Substitutions in a minibinder against carbonic anhydrase

The target was carbonic anhydrase from Pichiaceae: MTSETNKPFTLSKNSTIEDFEAANKASTDQLKVSKPEILEISGKGQSPHTLWIGCSDSRVNECTALGCVPGEIFTVRNIGNVVTTGDLACISAIQFAIESLKVKRVVVCGHTDCGGMWGALSSNKANGPLDNWLLPVRNVRLEHLDELDAITDGPQKNAKLSELNVLHSVEVVRRHPSFVKAHKECGVEVYGLLYDVKTGYLKQVSSAGEAARKIEEVFDLGGK

Starting binder: RNEYEEYYMYFYAYELYDEFEYFLRYYRYENDDDDDELADEFRREFLDALRNINSEEELQALMQFANNFNREFYDDDFSLEEELEEFRELFR

Here is the predicted structure of the unmutated complex.
């Protein structure tokens, strides 16, 4: 049961673990009324249509943003929706979603007012693993420094870096071996989205004419 | 050799090179009078090592070096020259 003292939220820092069980019962009972067949389908296995790679930000949730139900979305979330080979969990999830679950598409979704982007824009050190984690984002910033420095409004600069970071993560997905094969053989695609935390709307993110560097431009795959 | 294993090795090598290239770019930005020649030399030697890997063991060693490089980058006594000397001892 949600407490009226938590409004507009269901739970709070003062909630007990028993409150979690009550919140789950209330949510599940509502699902059984509105979509009674979902849990029966769920009990037979999963067949998600989409892999979502999103940020761990508490305001951004893929099923809430899309109105999806359990079983539709296979999800990875991390700080800043970064795709890097340094993150075995994400690289493994891409393989599993594409090869085992046969998802039709991958979505990399960033968002406005992203804490990871604020961290990458700041000169302050976190003094821990977060400094290492954010380095790919700091590098995206440096690649686009002139464009970003021309933006004087902090929130707009954050949103722009969030878009650029999504595009970078999309390109890493495009180089992933499972994606390369499935794209060629089955037409699996990857898309970039940006979620606006103030409005709740998504928009598609696209590159303005910048061509992605290919593996072949750096490594000779022909074996010479 | 398994074609999938070879392609994964090149995928990891590419992303590692791309990330290391970014580390050096960040170093130049943080040091207004940075040594462009030293950073470019390190970049080229790192790429050359990646192009000459013959096993996943060699790739993992380069990944470990890059991870350590990134952690040490934030140390007050970080020196690109010392890192390059260490790299050369390990991979040449």
């Amino acid at each position: 049961m949600t407490s009226e003292t938590n409004k507009p939220f269901t739970l709070s820092k003062n909630s007990t673990i028993e409150d979690f069980e009550a919140a789950n019962k209330a949510s599940t009972d509502q699902l059984k009324v509105s979509k009674p067949e979902i849990l029966e389908i769920s009990g037979k296995g999963q067949s998600p249509h989409t892999l979502w790679i999103g940020c761990s930000d508490s305001r951004v949730n893929e099923c809430t943003a899309l109105g999806c139900v359990p079983g539709e979305i296979f999800t990875v979330r991390n700080i800043g929706n970064v795709v890097t080979t340094g993150d075995l969990a994400c690289i493994s999830a891409i393989q599993f979603a594409i090869e085992s679950l046969k998802v039709k598409r991958v979505v990399v979704c960033g968002h406005t007012d992203c804490g990871g982007m604020w961290g990458a824009l700041s000169s302050n050190k976190a003094n821990g693993p977060l400094d290492n984690w954010l380095l790919p984002v700091r590098n995206v910033r440096l690649e686009h420094l002139d464009e970003l420095d021309a933006i004087t409004d902090g929130p707009q600069k954050n949103a722009k870096l969030s878009e650029l970071n999504v595009l970078h993560s999309v390109e890493v997905v495009r180089r992933h071996p499972s994606f390369v094969k499935a794209h060629k053989e089955c037409g699996v695609e990857v898309y970039g989205l940006l979620y606006d935390v103030k409005t709740g709307y998504l928009k598609q993110v696209s590159s303005a004419g910048e061509a992605a560097r290919k593996i072949e431009e750096v490594f000779d795959l022909g074996g010479k | 050799r398994n074609e999938y294993e070879e392609y994964y090795m090149y995928f990891y090598a590419y992303e590692l090179y791309d990330e290391f290239e970014y580390f050096l770019r960040y170093y130049r930005y943080e040091n207004d009078d940075d040594d462009d020649e030293l950073a470019d030399e390190f970049r080229r030697e790192f790429l050359d090592a990646l192009r000459n890997i013959n096993s996943e063991e060699e790739l993992q060693a380069l990944m470990q070096f890059a991870n350590n490089f990134n952690r040490e980058f934030y140390d007050d006594d970080f020196s690109l020259e010392e890192e390059l000397e260490e790299f050369r001892e390990l991979f040449r």

All structures and binding effects described here were predicted by computation, and none was measured.

1. Y22H+R25Y+D75F gave a predicted gain over the starting binder and became the baseline, the design on which further mutants were built. In binder helix 3, Asp75 had made no lasting contact, whereas Phe75 lay against target Lys125, Asp131 and Arg138. In helix 1, His22 gave up the tyrosine's hydrogen bond to target Glu143, and Tyr25 lost the arginine's packing on target Leu142. The new aromatic contact was a plausible source of the gain, but this mutant could not separate the three substitutions.

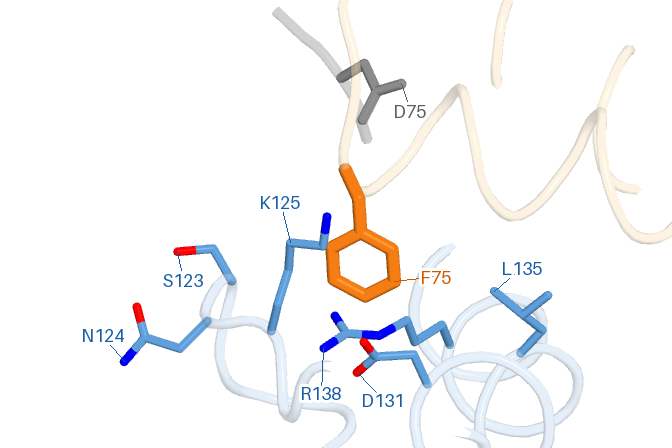
D75F near target Lys125, Asp131 and Arg138, with the old binder overlaid on the new pose, the old side chain gray, the new one orange and target residues blue. Only one of the repeated predictions is pictured each time, with dashes for its possible hydrogen bonds; a bond that most other predictions lack is treated as absent in the text.

2. E21L came out behind in the prediction and was discarded. Glu21, in binder helix 1, had formed a salt bridge with Arg213 in a target loop. Leucine could not pair with that charge and found no other steady partner, which probably accounted for the loss.

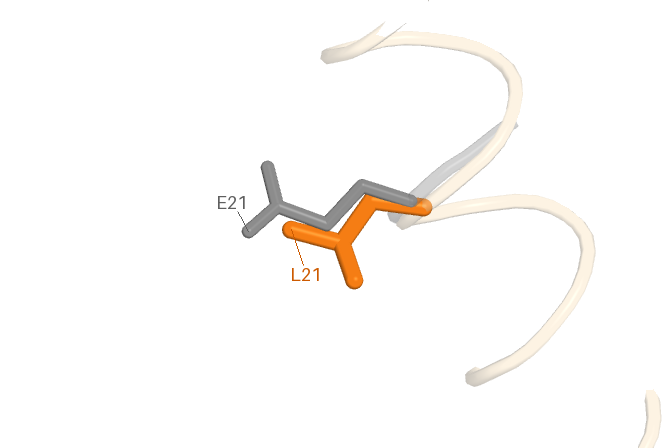
E21L, with the old binder overlaid on the new pose and no target residue near enough to draw.

3. Y8M+Y29R was predicted to boost binding, and both substitutions entered the baseline. Met8 kept the tyrosine's packing on target Pro177 but gave up contacts with His176 and Ser178. Farther along binder helix 1, Tyr29 had been idle, while Arg29 formed a salt bridge with target Asp146. That charge pair may have helped, although neither substitution was tested alone.

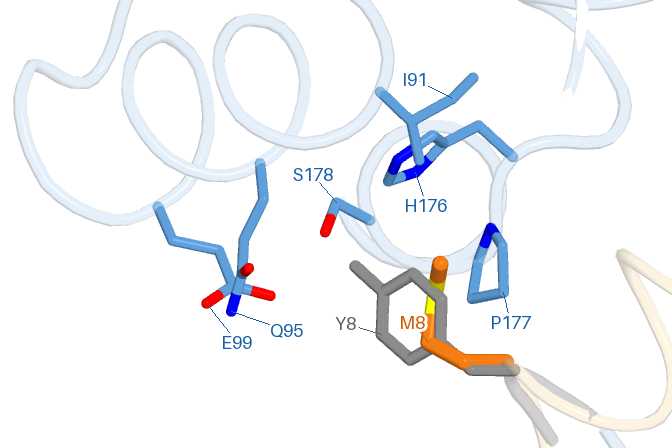
Y8M beside target His176, Pro177 and Ser178.

4. D18H+E21D was expected to be a weaker binder and was set aside. Binder Asp18 and Glu21 had both formed salt bridges with target Arg213. His18 only grazed that arginine, and Asp21, still acidic but one carbon shorter, made no stable contact. Together with mutant 2, this suggested that position 21 needed both charge and reach in this baseline.

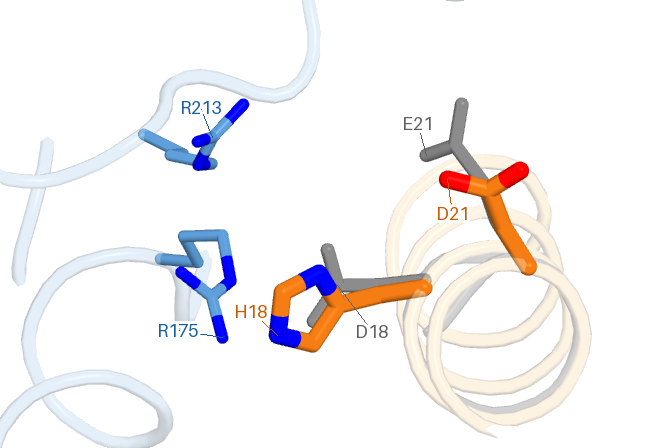
D18H+E21D with target Arg175 and Arg213.

5. Y7N left predicted binding about the same, so the baseline kept its tyrosine. Tyr7, early in binder helix 1, had rested on target Pro177, Val180 and Leu221, while the smaller asparagine reached only Pro177. The ring's extra contacts apparently added little.

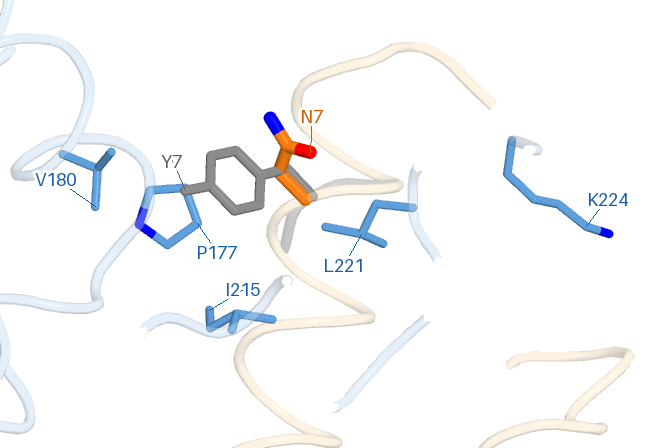
Y7N near target Pro177, Val180 and Leu221.

6. Y25K came out ahead in the prediction and became the new baseline. Neither tyrosine nor lysine at this helix 1 position held a steady contact with the target. Elsewhere, binder Tyr4 and Leu50 lost packing on target Gln95 and Phe219, respectively, and binder Arg43 came close to the like-charged target Arg213. The contacts did not explain the gain.

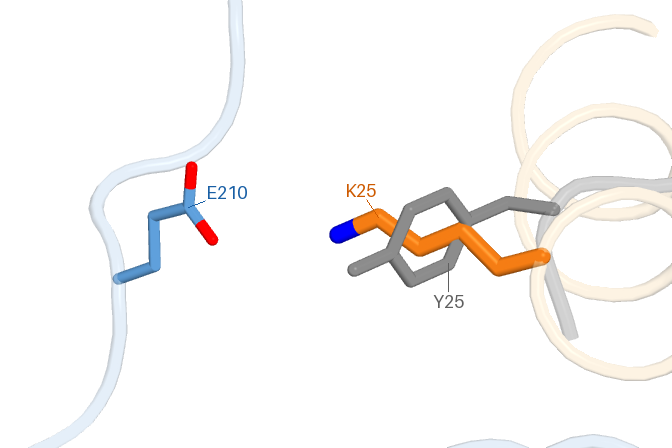
Y25K with target Glu210.

7. F75D produced a large predicted loss, and Phe75 stayed. Restoring the original aspartate replaced the ring's packing on target Lys125, Asp131 and Arg138 with a salt bridge to Lys125. Neighboring binder Tyr74 also lost its hydrogen bond to the backbone of target Asn139. This reversal isolated one substitution from mutant 1 and supported its value. Charged side chains have nonpolar stems, and covering them with a ring seemed to be worth more here than pairing a charge.

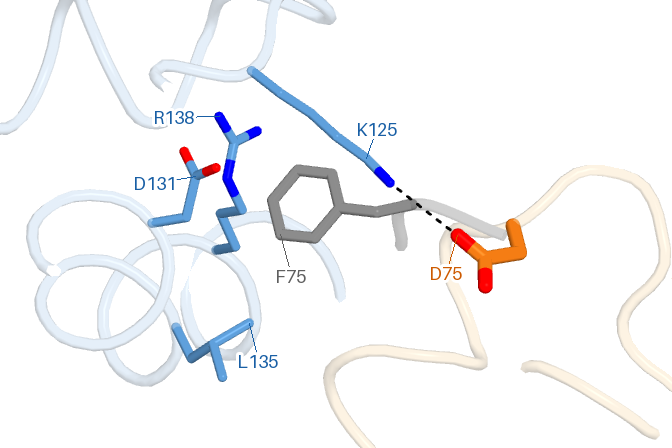
F75D near target Lys125, Asp131, Leu135 and Arg138.

8. Q60M made no appreciable difference in the prediction and was not retained. Neither residue at this position in binder helix 3 engaged the target. Binder Tyr14 and Tyr17 lost their hydrogen bonds to target Arg213 as other packing appeared, so that part of the interface seemed able to rearrange at little cost.

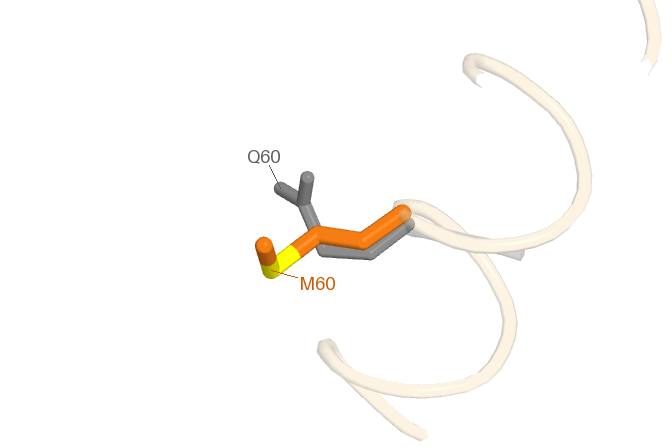
Q60M, with no target residue close enough to be shown.

9. Y14A+N67R+Y74F was predicted to diminish binding and was dropped. Binder Tyr14 had packed among target Arg175, Arg213, Ile215, Val218 and Phe219 and hydrogen-bonded to the Arg213 backbone; alanine left only glancing contacts. In binder helix 3, Arg67 lost the asparagine's hydrogen bond to target Asn132. Phe74 still packed on target Leu135 and Arg138 and added Leu142, but lacked the tyrosine's hydrogen bonds to Asn139 and the backbone of Arg138 and Asn139. Any of these changes could have contributed.

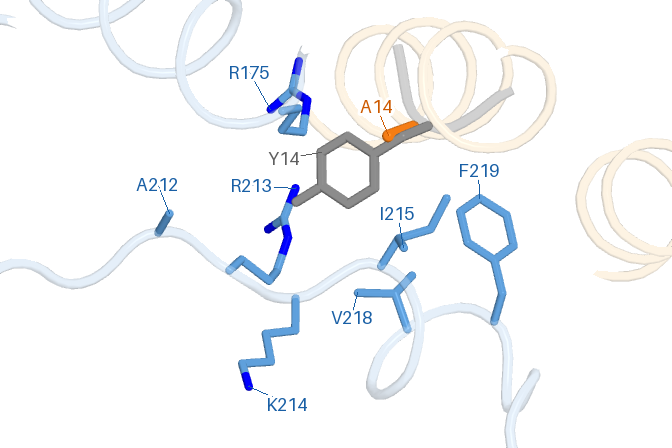
Y14A among target Arg175, Arg213, Ile215, Val218 and Phe219.

10. E15L+R29K+N70K fell far behind in the prediction, leaving the baseline unchanged. Glu15, in binder helix 1, had hydrogen-bonded to target loop residues Thr84 and Thr85, including the Thr85 backbone. Leucine packed on Thr85 and Val172 but could not make those bonds. Lys29 scarcely reached target Asp146, the arginine's salt-bridge partner, while Lys70 rested on target Leu135 as the asparagine had. The lost polar contacts at binder positions 15 and 29 were the likeliest causes, in unknown proportion.

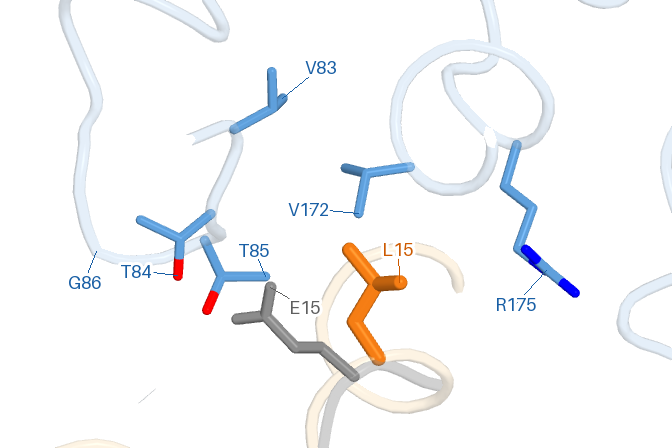
E15L beside target Thr84, Thr85, Val172 and Arg175.

11. Q60M+Y74L gave a predicted loss and was not kept. Binder Met60 again stayed clear of the target. Leu74 retained packing on target Arg138 but lost the tyrosine's contact with Leu135 and its hydrogen bonds to Arg138 and Asn139. Since Q60M alone had been neutral, Y74L was the probable cause, suggesting that this site favored a long aromatic side chain with a polar tip.

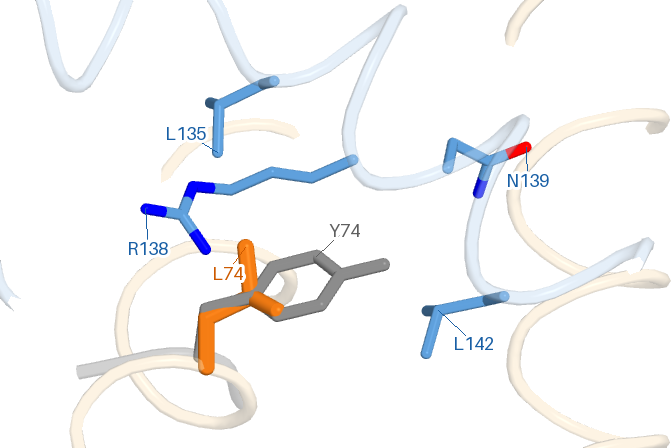
Y74L near target Leu135, Arg138, Asn139 and Leu142.

12. With Y10N+L47K+N67L, a weaker binder was expected, and the baseline stood. Binder Asn10 kept the tyrosine's contact with target Leu221 but lost Phe219. In binder helix 2, Lys47 improved on the leucine's faint contact, packing on target Val218 and Phe219 and hydrogen-bonding to the Val218 backbone. Leu67 touched target Asn132 without the former hydrogen bond, and binder Glu15 lost bonds to the threonine loop. The lysine's new contacts apparently did not offset the other changes.

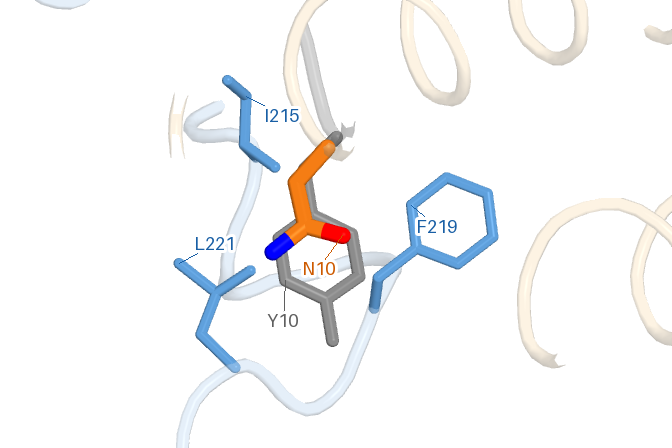
Y10N with target Ile215, Phe219 and Leu221.

13. H22L came out roughly level in the prediction, and His22 remained. In this baseline the histidine, in binder helix 1, had packed on and hydrogen-bonded to target Glu143. Leucine exchanged that bond for broader packing across target Asn139, Leu142 and Glu143. The two ways of occupying the site seemed about equivalent.

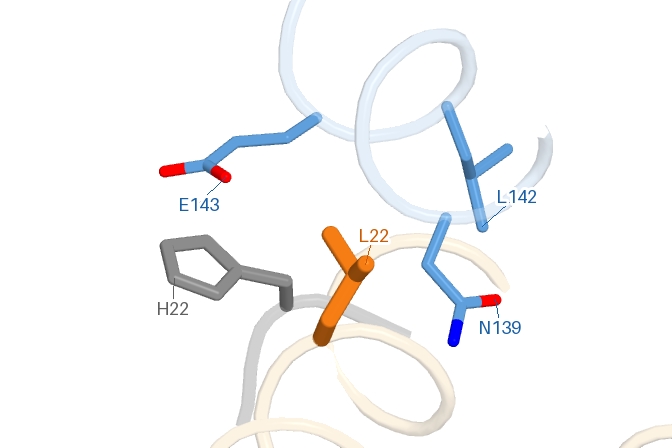
H22L beside target Asn139, Leu142 and Glu143.

14. Y26P was predicted to diminish binding sharply and was discarded. Binder Tyr26 had covered target Leu142 and Leu145, whereas proline reached only Leu142. Proline also lacks the backbone amide hydrogen that a helix uses for its own hydrogen bonds, so it may have strained binder helix 1. Renewed salt bridges from binder Asp18 and Glu21 to target Arg213 did not rescue the mutant.

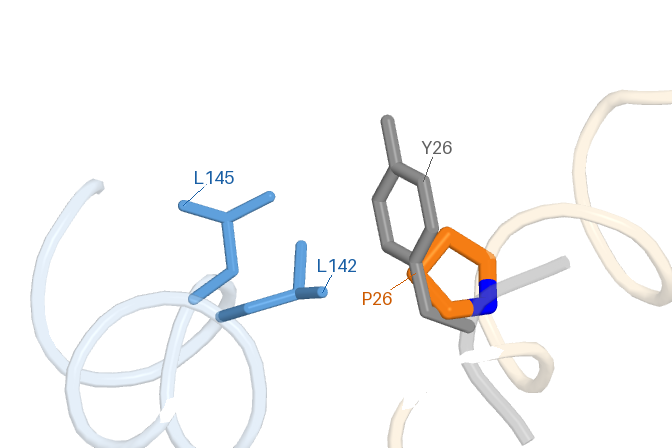
Y26P against target Leu142 and Leu145.

15. Y26I also came out behind in the prediction, though less severely, and Tyr26 was retained. Like proline, isoleucine kept target Leu142 and lost Leu145. The shared loss suggested that binder position 26 needed enough reach to span both leucines, while proline's greater cost was consistent with an added backbone penalty.

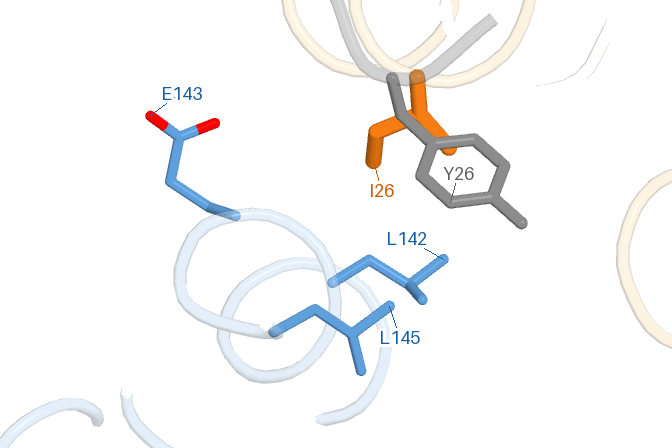
Y26I near target Leu142, Glu143 and Leu145.

16. D18Q+L47K+Y74L led to a large predicted loss and was dropped. Binder position 18 merely traded a faint contact with target His168 for one with Val218. Lys47 again bonded to the target Val218 backbone, and Leu74 again kept only its packing on target Arg138. Binder Tyr10 also slipped off target Phe219, and Glu15 lost its bond to target Thr84 while pairing with Arg175. Losing Tyr74 probably contributed, but the steeper drop than in mutant 11 could not be assigned to one substitution.

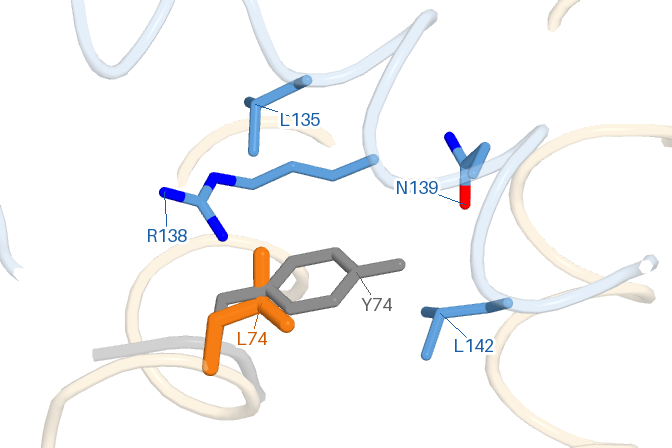
Y74L with target Leu135, Arg138, Asn139 and Leu142.

17. A13R+E15T+R71Q was expected to be a much weaker binder and was not adopted. Binder Arg13 packed on target Phe219, as alanine had, and Gln71 turned the arginine's marginal contacts into a hydrogen bond with target Asn132 and packing on Leu135. Thr15 still touched target Thr85 but made none of the glutamate's hydrogen bonds to the loop. As in mutant 10, replacing Glu15 accompanied a large predicted loss, which implicated that residue without isolating it.

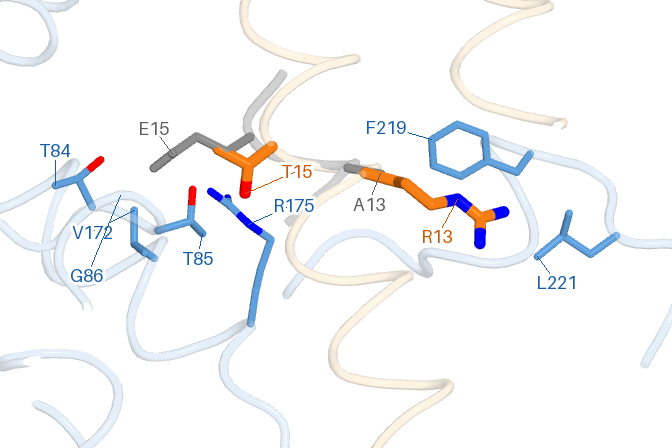
E15T+A13R near target Thr84, Thr85, Arg175 and Phe219.

18. F23I left the prediction essentially unchanged, so Phe23 stayed. The phenylalanine, in binder helix 1, had only brushed target Leu142, while isoleucine packed against it. Binder Tyr14 and Tyr17 meanwhile lost their hydrogen bonds to target Arg213. The closer local fit brought no net predicted benefit.

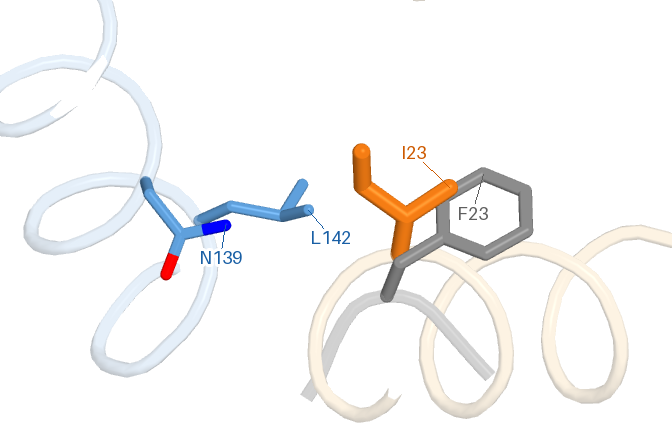
F23I beside target Asn139 and Leu142.

The best design overall was mutant 6, which carried Y8M+Y22H+R25K+Y29R+D75F relative to the start. It showed a large predicted gain over the starting binder, and its interface was modelled with confidence.

Final binder: RNEYEEYMMYFYAYELYDEFEHFLKYYRRENDDDDDELADEFRREFLDALRNINSEEELQALMQFANNFNREFYFDDFSLEEELEEFRELFR

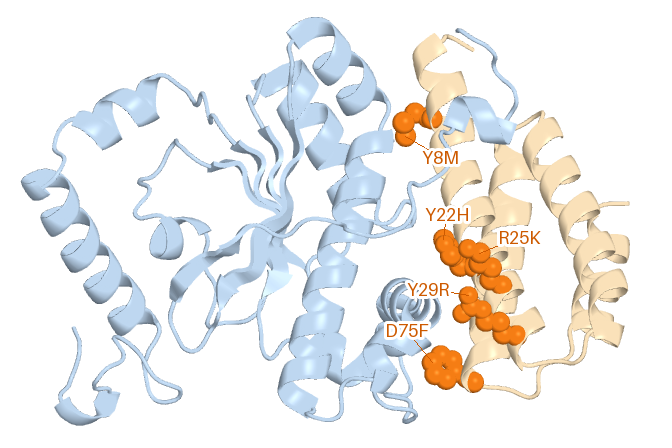
The final complex, with the target pale blue, the binder pale orange and the side chains that differ from the start as orange spheres.

The predictions favored large aromatic side chains along the target surface from Lys125 to Leu145. The clearest evidence was for binder Phe75 over target Lys125, Asp131 and Arg138, and for Tyr26 spanning target Leu142 and Leu145. Binder Tyr74, combining packing with hydrogen bonds at target Arg138 and Asn139, was also well supported.

Evidence from combined substitutions favored binder Glu15 at target Thr84 and Thr85, Arg29 opposite target Asp146, Asn67 at target Asn132, and Tyr10 and Tyr14 around target Phe219. Binder Phe11 packed broadly between target Thr85, Ile91, Val172 and Pro177, but was never varied. Glu21 was preferred to leucine or aspartate in earlier baselines, although its salt bridge to target Arg213 was absent from the final model. Lys25 was preferred to tyrosine for no evident reason, while binder positions 7, 22, 23 and 60 each tolerated the alternative tried alone.

The predictions argued against proline or isoleucine at binder position 26, leucine at 74, aspartate at 75 and, less directly, giving up the glutamate at 15. Overall, they favored aromatic rings large enough to cover the target's exposed side chains, together with polar groups long enough to reach their partners.